Researcher: The nanobody covers a largely helical surface of a VapC family toxin from Rhodoluna, where hydrophobic side chains lie among charged ones.

The target sequence is: MARLVIDTSVLISIARQQIDIEKVVSPSDDLLLPTVVIAEFLTGIELMKSAKSKIRQIQFLTHFKALAEVLEFTESEARAFAVLEASAVRAGTPMSEFDLVIAAHATVESALLLTSDKKSRFAELPGVIARVV

The starting binder is: QVQLVESGGGLVQPGGRLRLSCAASGFGFNVILMQWYRQSPGTERELVAAINIMFDEIDYGDSVKGRFTISRDNAKTTVYLEMNSLKPEDTATYYCSAYYKFKDYWGRGTQVTVSS

Modelled complex:
């Protein structure tokens, strides 16, 4: 039984049917969905022109959220974020603040961070274990 | 480091064609939106074409619809603007932009001049 935090690339890949989530996540695993990932996906939806296509993607997201635990940004995540941000600053290798929020969730949850972005730098952060799927 | 570099601009006669390229580097899989804008001196910046990368949805400004085509090459994260039936009114600096990780990124622009 594992706790799995996904980033936006994984959510997009599932929406595009490029990843079969059942082959990546076992039934006993906890799938964790940060609200910043939802925000990024919803931004993409809001930028769509076709109302029919928007509805289809909203339905996908609603269904996906029912299968996951939605993670909110609390003081625990803020403390983890500060540690990760400071580490990136000291290394001279800054990361996107939204990626750092996702990584903070992974550390707070002691979760494996799944990404489909082969160029991601999550594993460079202290205490973050990431897997490319 | 995220970077956008436009190329392919130049001088062309009315009725001619050009292909602009926007080479994107440092962007990950989840770029949301890539756009072409243009601006002539003394005018407001005008949307020319947009592609919602997340969902492969394309839109065009009214003045270029039917003449310009936006496309992309996922392997190189490159976006193209094919410009046909060019008019003197299309003379402008053309800018590529990308919306990625909740920030707008802009290239330096490439000049297109349509003149006899």
């Amino acid at each position: 039984m594992a706790r799995l935090v996904i980033d936006t690339s994984v959510l997009i890949s599932i929406a595009r049917q490029q990843i079969d989530i059942e082959k990546v996540v076992s039934p006993s695993d906890d799938l964790l969905l940060p609200t910043v990932v939802i925000a990024e996906f919803l931004t993409g939806i809001e930028l769509m022109k076709s109302a029919k296509s928007k509805i289809r993607q909203i339905q996908f997201l609603t269904h996906f959220k029912a299968l996951a635990e939605v993670l909110e940004f609390t003081e625990s995540e803020a403390r983890a974020f500060a540690v990760l941000e400071a580490s990136a600053v000291r290394a001279g290798t800054p990361m996107s603040e939204f990626d750092l929020v996702i990584a903070a969730h992974a550390t707070v949850e002691s979760a494996l961070l799944l990404t489909s972005d082969k160029k991601s730098r999550f594993a460079e952060l202290p205490g973050v274990i990431a897997r490319v799927v | 480091q995220v970077q956008l570099v436009e190329s392919g601009g130049g001088l062309v006669q009315p009725g001619g064609r050009l292909r602009l390229s926007c080479a994107a580097s440092g962007f990950g899989f989840n770029v949301i939106l890539m756009q072409w804008y243009r601006q002539s001196p003394g005018t407001e910046r005008e949307l020319v074409a947009a592609i919602n990368i997340m969902f492969d949805e394309i839109d065009y400004g009214d003045s270029v619809k039917g003449r310009f085509t936006i496309s992309r090459d996922n392997a190189k994260t490159t976006v193209y603007l094919e410009m046909n039936s060019l008019k003197p009114e299309d003379t402008a600096t053309y800018y590529c932009s990308a919306y990625y990780k909740f920030k707008d990124y802009w290239g330096r622009g490439t000049q297109v001049t349509v003149s006899s």

How do they meet?

Modeller: With each chain numbered sequentially, binder CDR1 lies by target Ser9, Ile12 and Glu40, CDR2 reaches Arg16 and the stretch from Glu40 to Ser50, and CDR3 extends to Glu97 through Asp99. All structures and binding effects here are computational predictions, with no experimental measurements behind them.

Researcher: What does Leu33Gly + Tyr99Phe do to the binder?

Modeller: Predicted affinity is far lower. Binder Leu33 in CDR1 originally touches target Leu47, and Tyr99 in CDR3 touches target Thr43. The mutant cannot be placed reliably, so neither the lost leucine side chain nor the lost hydroxyl can be singled out.

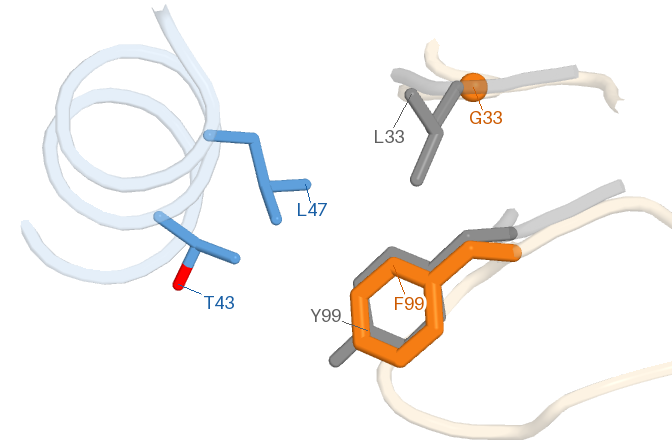
Leu33Gly + Tyr99Phe near target Thr43 and Leu47, with old side chains gray, new ones orange and target residues blue. In every panel, a dashed line is a polar contact in that particular model; some don't hold up in repeat predictions, and the text doesn't count them.

Researcher: And Met54Trp + Lys101Leu?

Modeller: That is a large predicted loss, with no dependable pose. Binder Met54 nestles among target Ile12, Glu40, Phe41 and Gly44, while Lys101 forms a salt bridge with target Asp99. Tryptophan may be too bulky, and leucine cannot pair with a charge; either could be responsible.

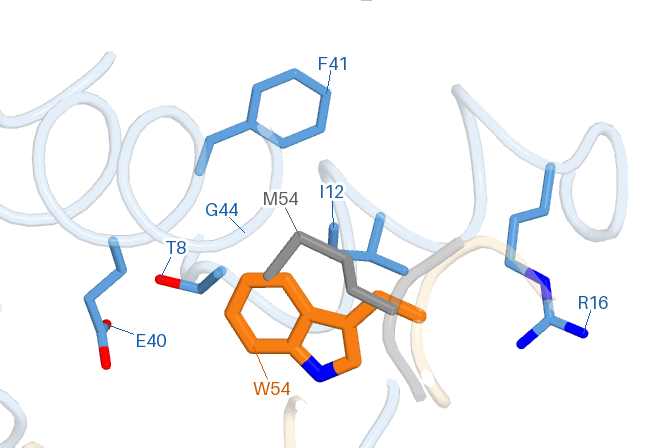
Met54Trp beside target Ile12, Arg16, Glu40, Phe41 and Gly44.

Researcher: What about Asn52Trp in CDR2?

Modeller: The predicted effect is strongly negative. Binder Asn52 hydrogen-bonds to the backbone of target Gly44. The mutant's placement is uncertain, but a large ring probably cannot reproduce that close polar contact.

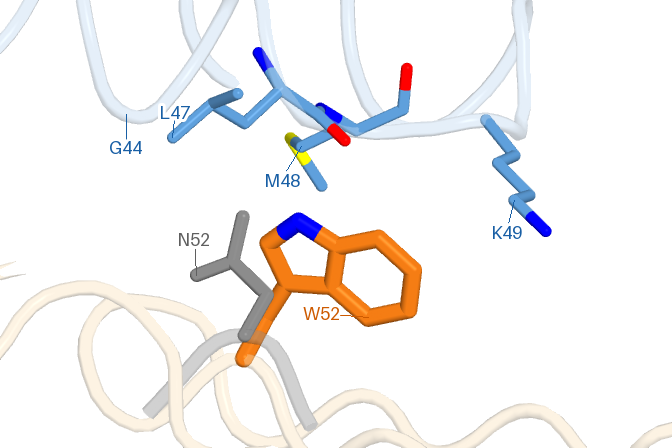
Asn52Trp near target Gly44, Leu47 and Met48.

Researcher: How does Glu57Tyr + Tyr100Trp fare?

Modeller: It is a much poorer predicted binder, without a trustworthy pose. Binder Glu57 in CDR2 lies against target Met48 and Lys49 and hydrogen-bonds to the backbone of Lys49 and Ser50. Tyr100 in CDR3 has no lasting target contact.

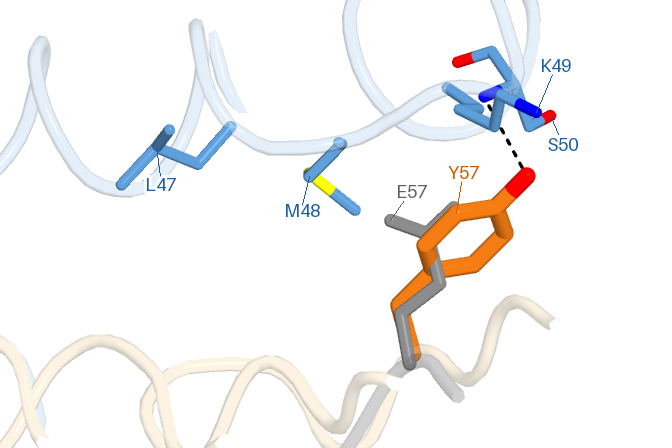
Glu57Tyr beside target Met48, Lys49 and Ser50.

Researcher: And Glu57Tyr + Tyr100Asp?

Modeller: Again predicted affinity is far lower and the pose unresolved. The shared mutation is the likelier cause, since a carboxylate suits the backbone NH groups of that target loop, though Glu57Tyr never appears alone.

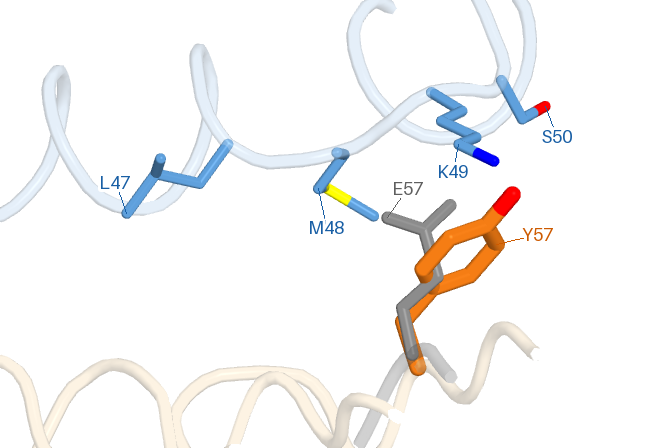
Glu57Tyr with target Leu47 through Ser50.

Researcher: What happens with Asn30Asp in CDR1?

Modeller: It gives a predicted gain and becomes the best design so far. Binder Asn30 hydrogen-bonds to target Glu40, whereas aspartate rests against Thr8 and Glu40. Like charges are now close together, and binder Leu33 loses target Leu47, so the contacts do not readily explain the gain.

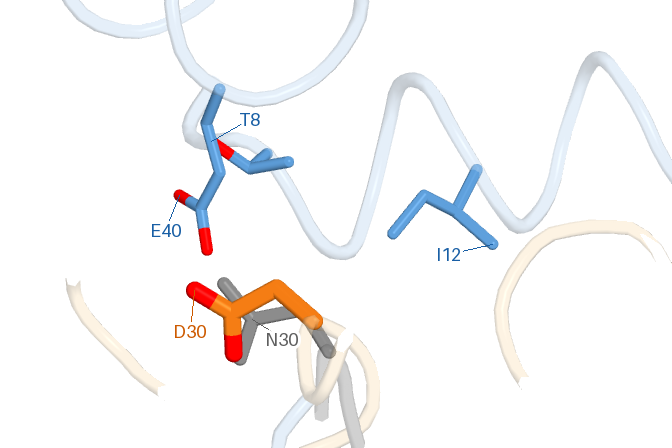
Asn30Asp near target Thr8, Ile12 and Glu40.

Researcher: With that kept, what does Phe102Tyr do?

Modeller: Predicted affinity is much lower. Binder Phe102 in CDR3 contacts target Glu40 and Phe98. Tyrosine keeps Phe98 and hydrogen-bonds to the Glu40 backbone, and the binder gains contacts elsewhere. Burying a hydroxyl may cost more than the bond repays.

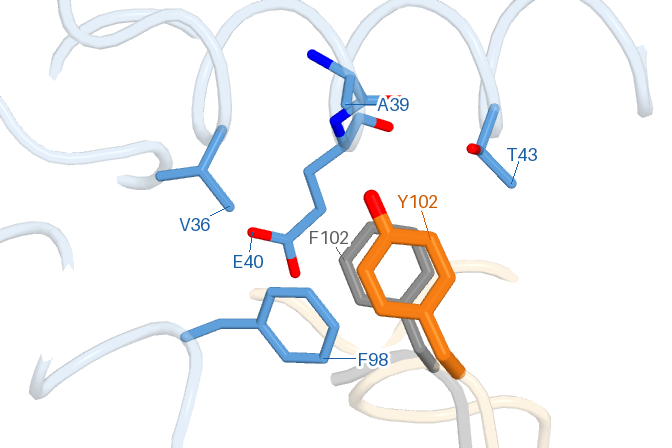
Phe102Tyr among target Ala39, Glu40, Thr43 and Phe98.

Researcher: And Phe55Met in CDR2?

Modeller: The predicted loss is large. Methionine touches the same target residues as phenylalanine: Phe41, Gly44, Ile45, Met48 and Gln57. Binder Met54 trades target Gly44 for Glu40, and binder Asp56 gains a salt bridge to Arg16. A flexible chain presumably fills this hydrophobic patch less well than a flat ring.

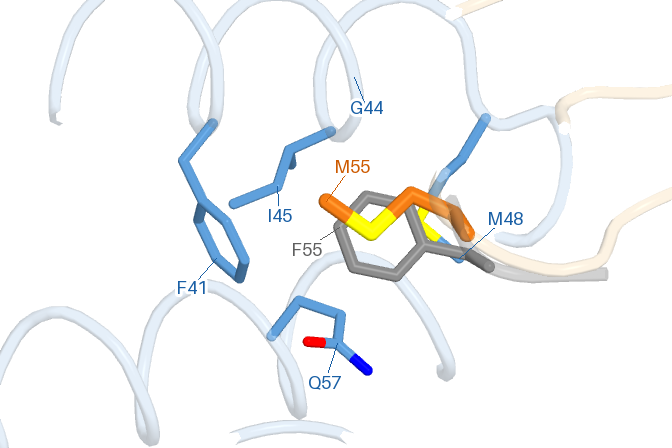
Phe55Met against target Phe41, Gly44, Ile45, Met48 and Gln57.

Researcher: What about Ile32Val + Tyr99Leu?

Modeller: The predicted effect is positive, and both are carried forward. Binder residue 32 still meets target Glu40 and Thr43, and residue 99 only grazes Thr43 and Leu47, before and after. Binder Leu33 regains target Leu47, while Lys101 leaves Ser96 and makes a backbone hydrogen bond to Glu40. Smaller side chains may let the loops settle, but the credit belongs to the pair.

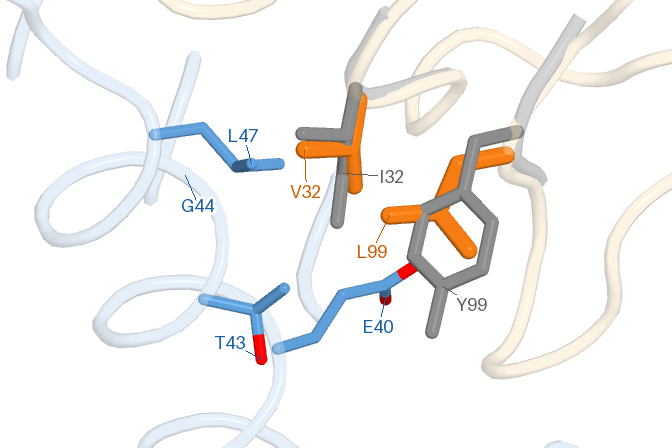
Ile32Val + Tyr99Leu near target Glu40, Thr43 and Leu47.

Researcher: How does Val31Ile + Asp104Thr compare?

Modeller: This is a better predicted binder, and the new best design so far. Neither position, in CDR1 and CDR3 respectively, holds a steady target contact before or after, so the contacts leave the gain unexplained.

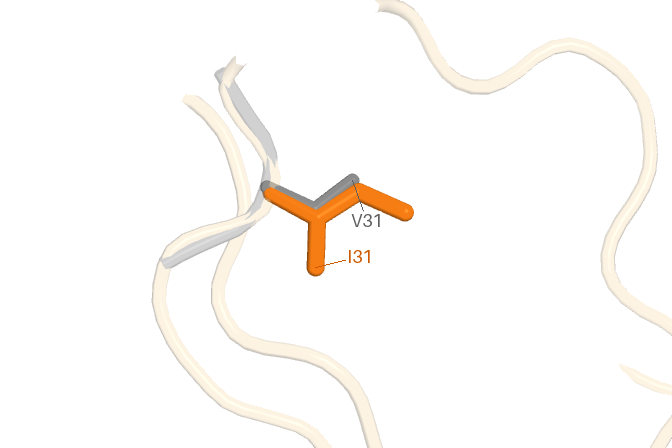
Val31Ile, with no target residue close enough to be drawn.

Researcher: And Lys103Arg in CDR3?

Modeller: Predicted affinity is essentially unchanged, so lysine stays. Both side chains form a salt bridge with target Glu97, which suggests either positive group serves.

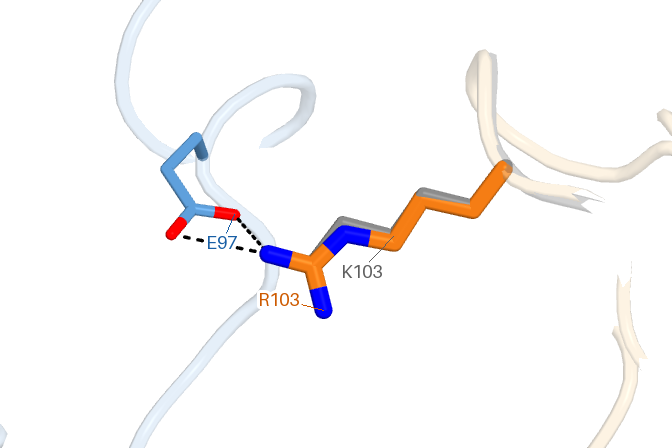
Lys103Arg beside target Glu97.

Researcher: What does Asn52Gln + Phe55Thr do?

Modeller: It brings a large predicted loss. The pose shifts, and binder residue 52 hydrogen-bonds to target Gln57 instead of the Gly44 backbone. Threonine touches only Gln57, giving up the ring's hydrophobic contacts. Either mutation could dislodge CDR2.

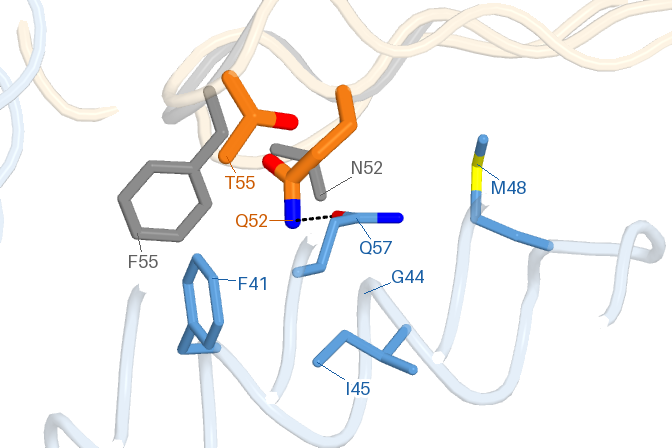
Asn52Gln + Phe55Thr near target Phe41, Gly44 and Gln57, with the old binder laid onto the new pose.

Researcher: What about Phe29Thr + Leu33Phe?

Modeller: Predicted affinity is lower. Binder residue 29 exchanges packing against target Ser9 and Ile12 for a hydrogen bond to the Ser116 backbone. Phe33 reaches target Met48 as well as Leu47, but binder Asp30 loses its packing with Glu40, and Val32 with Thr43. Together the mutations may unsettle CDR1.

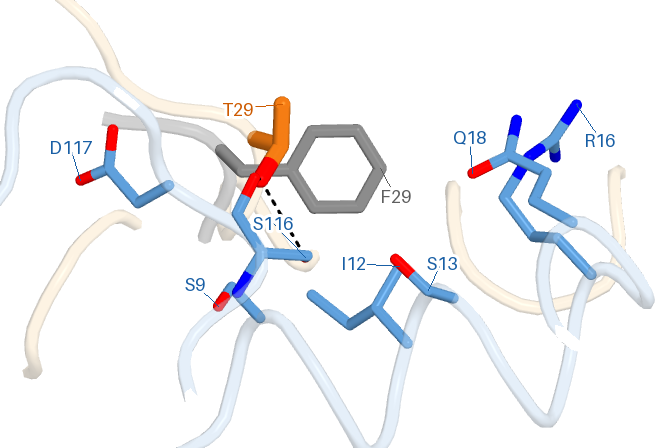
Phe29Thr near target Ser9, Ile12 and Ser116.

Researcher: And Asp30Arg?

Modeller: The predicted effect is strongly negative. Arginine replaces the like-charge approach to target Glu40 with salt bridges to Glu40 and Asp99. However, binder Val32 loses target Glu40 and Thr43, and binder Met54 loses Glu40. The long side chain seems to displace its neighbours, so size may matter more than charge here.

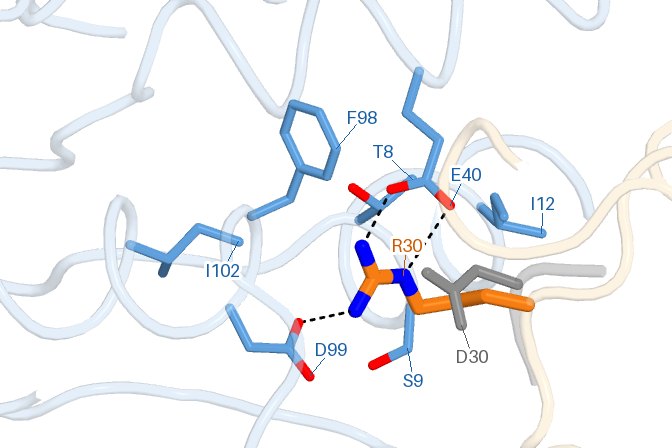
Asp30Arg near target Thr8, Ser9, Glu40 and Asp99.

Researcher: How does Phe55Tyr fare?

Modeller: It is a far poorer predicted binder. The pose moves, taking the ring from the patch around target Phe41 and Ile45 to Ala15, Arg56 and Phe60, with Gln57 still in contact. Binder Phe29 loses target Ser9 and Ile12. The original patch probably cannot accommodate the hydroxyl.

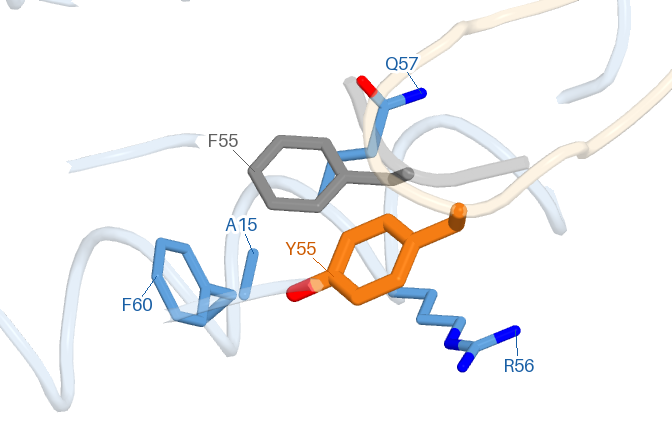
Phe55Tyr near target Ala15, Arg56, Gln57 and Phe60, with the old binder laid onto the new pose.

Researcher: What about Phe29Leu + Ile53Tyr?

Modeller: The pair yields a predicted gain and is kept. Binder residue 29 retains target Ser9 and swaps Ile12 for Ser116. Residue 53 in CDR2 keeps its backbone hydrogen bond to target Arg16, a bond that needs no particular side chain. Leucine may fit more comfortably, but the two contributions cannot be separated.

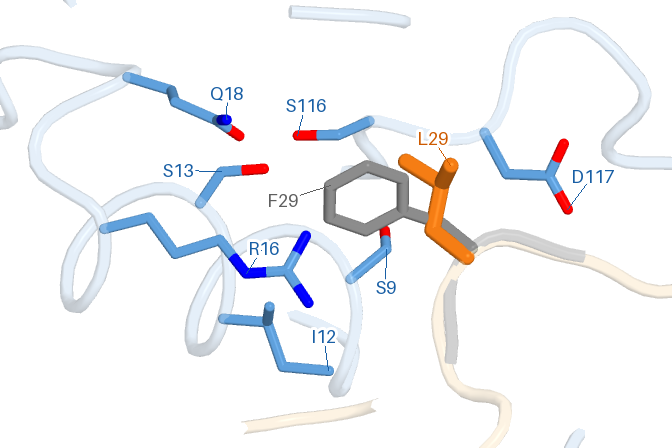
Phe29Leu near target Ser9, Ile12 and Ser116.

Researcher: And Phe55Ser?

Modeller: Predicted affinity is much lower. Serine retains only target Gln57, the pose shifts, and binder Leu29 loses target Ser9 and Ser116. A small polar side chain apparently cannot anchor CDR2 on this hydrophobic patch.

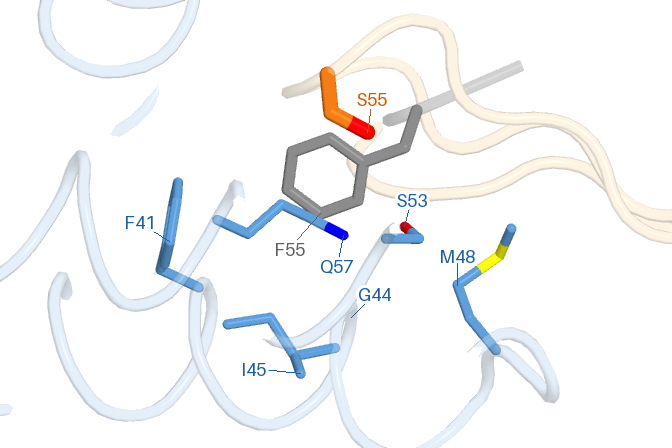
Phe55Ser near target Phe41, Ile45, Met48 and Gln57.

Researcher: Which design is best overall?

Modeller: The one carrying Phe29Leu + Asn30Asp + Val31Ile + Ile32Val + Ile53Tyr + Tyr99Leu + Asp104Thr. It is a far better predicted binder than the start, with a confidently modelled interface.

Its sequence is: QVQLVESGGGLVQPGGRLRLSCAASGFGLDIVLMQWYRQSPGTERELVAAINYMFDEIDYGDSVKGRFTISRDNAKTTVYLEMNSLKPEDTATYYCSALYKFKTYWGRGTQVTVSS

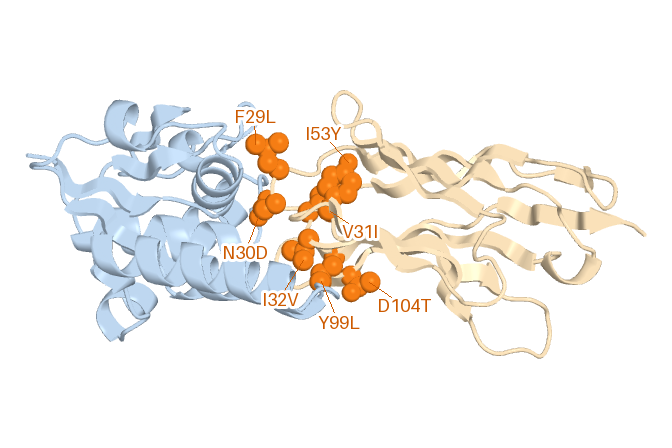
The final complex, with the target pale blue, the binder pale orange and side chains that differ from the start as orange spheres.

Researcher: What does this target want from a binder?

Modeller: The predictions favor phenylalanine at binder position 55, against target Phe41, Ile45 and Met48, and at 102, against Phe98. They also favor Asn52 for the target's Gly44 backbone, and a short side chain at 30, with aspartate preferred.

Evidence from paired mutations is less direct, but supports keeping binder Met54 by target Ile12 and Phe41, Glu57 by the Lys49 loop, and Lys101 opposite Asp99, along with moderately sized aliphatic residues at 29, 32, 33 and 99. Lysine or arginine at 103 suits target Glu97.

They argue against adding a hydroxyl to either key ring, making residue 55 small or flexible, and putting bulky side chains at 30 or 52, even when a substitution offers a new hydrogen bond or salt bridge.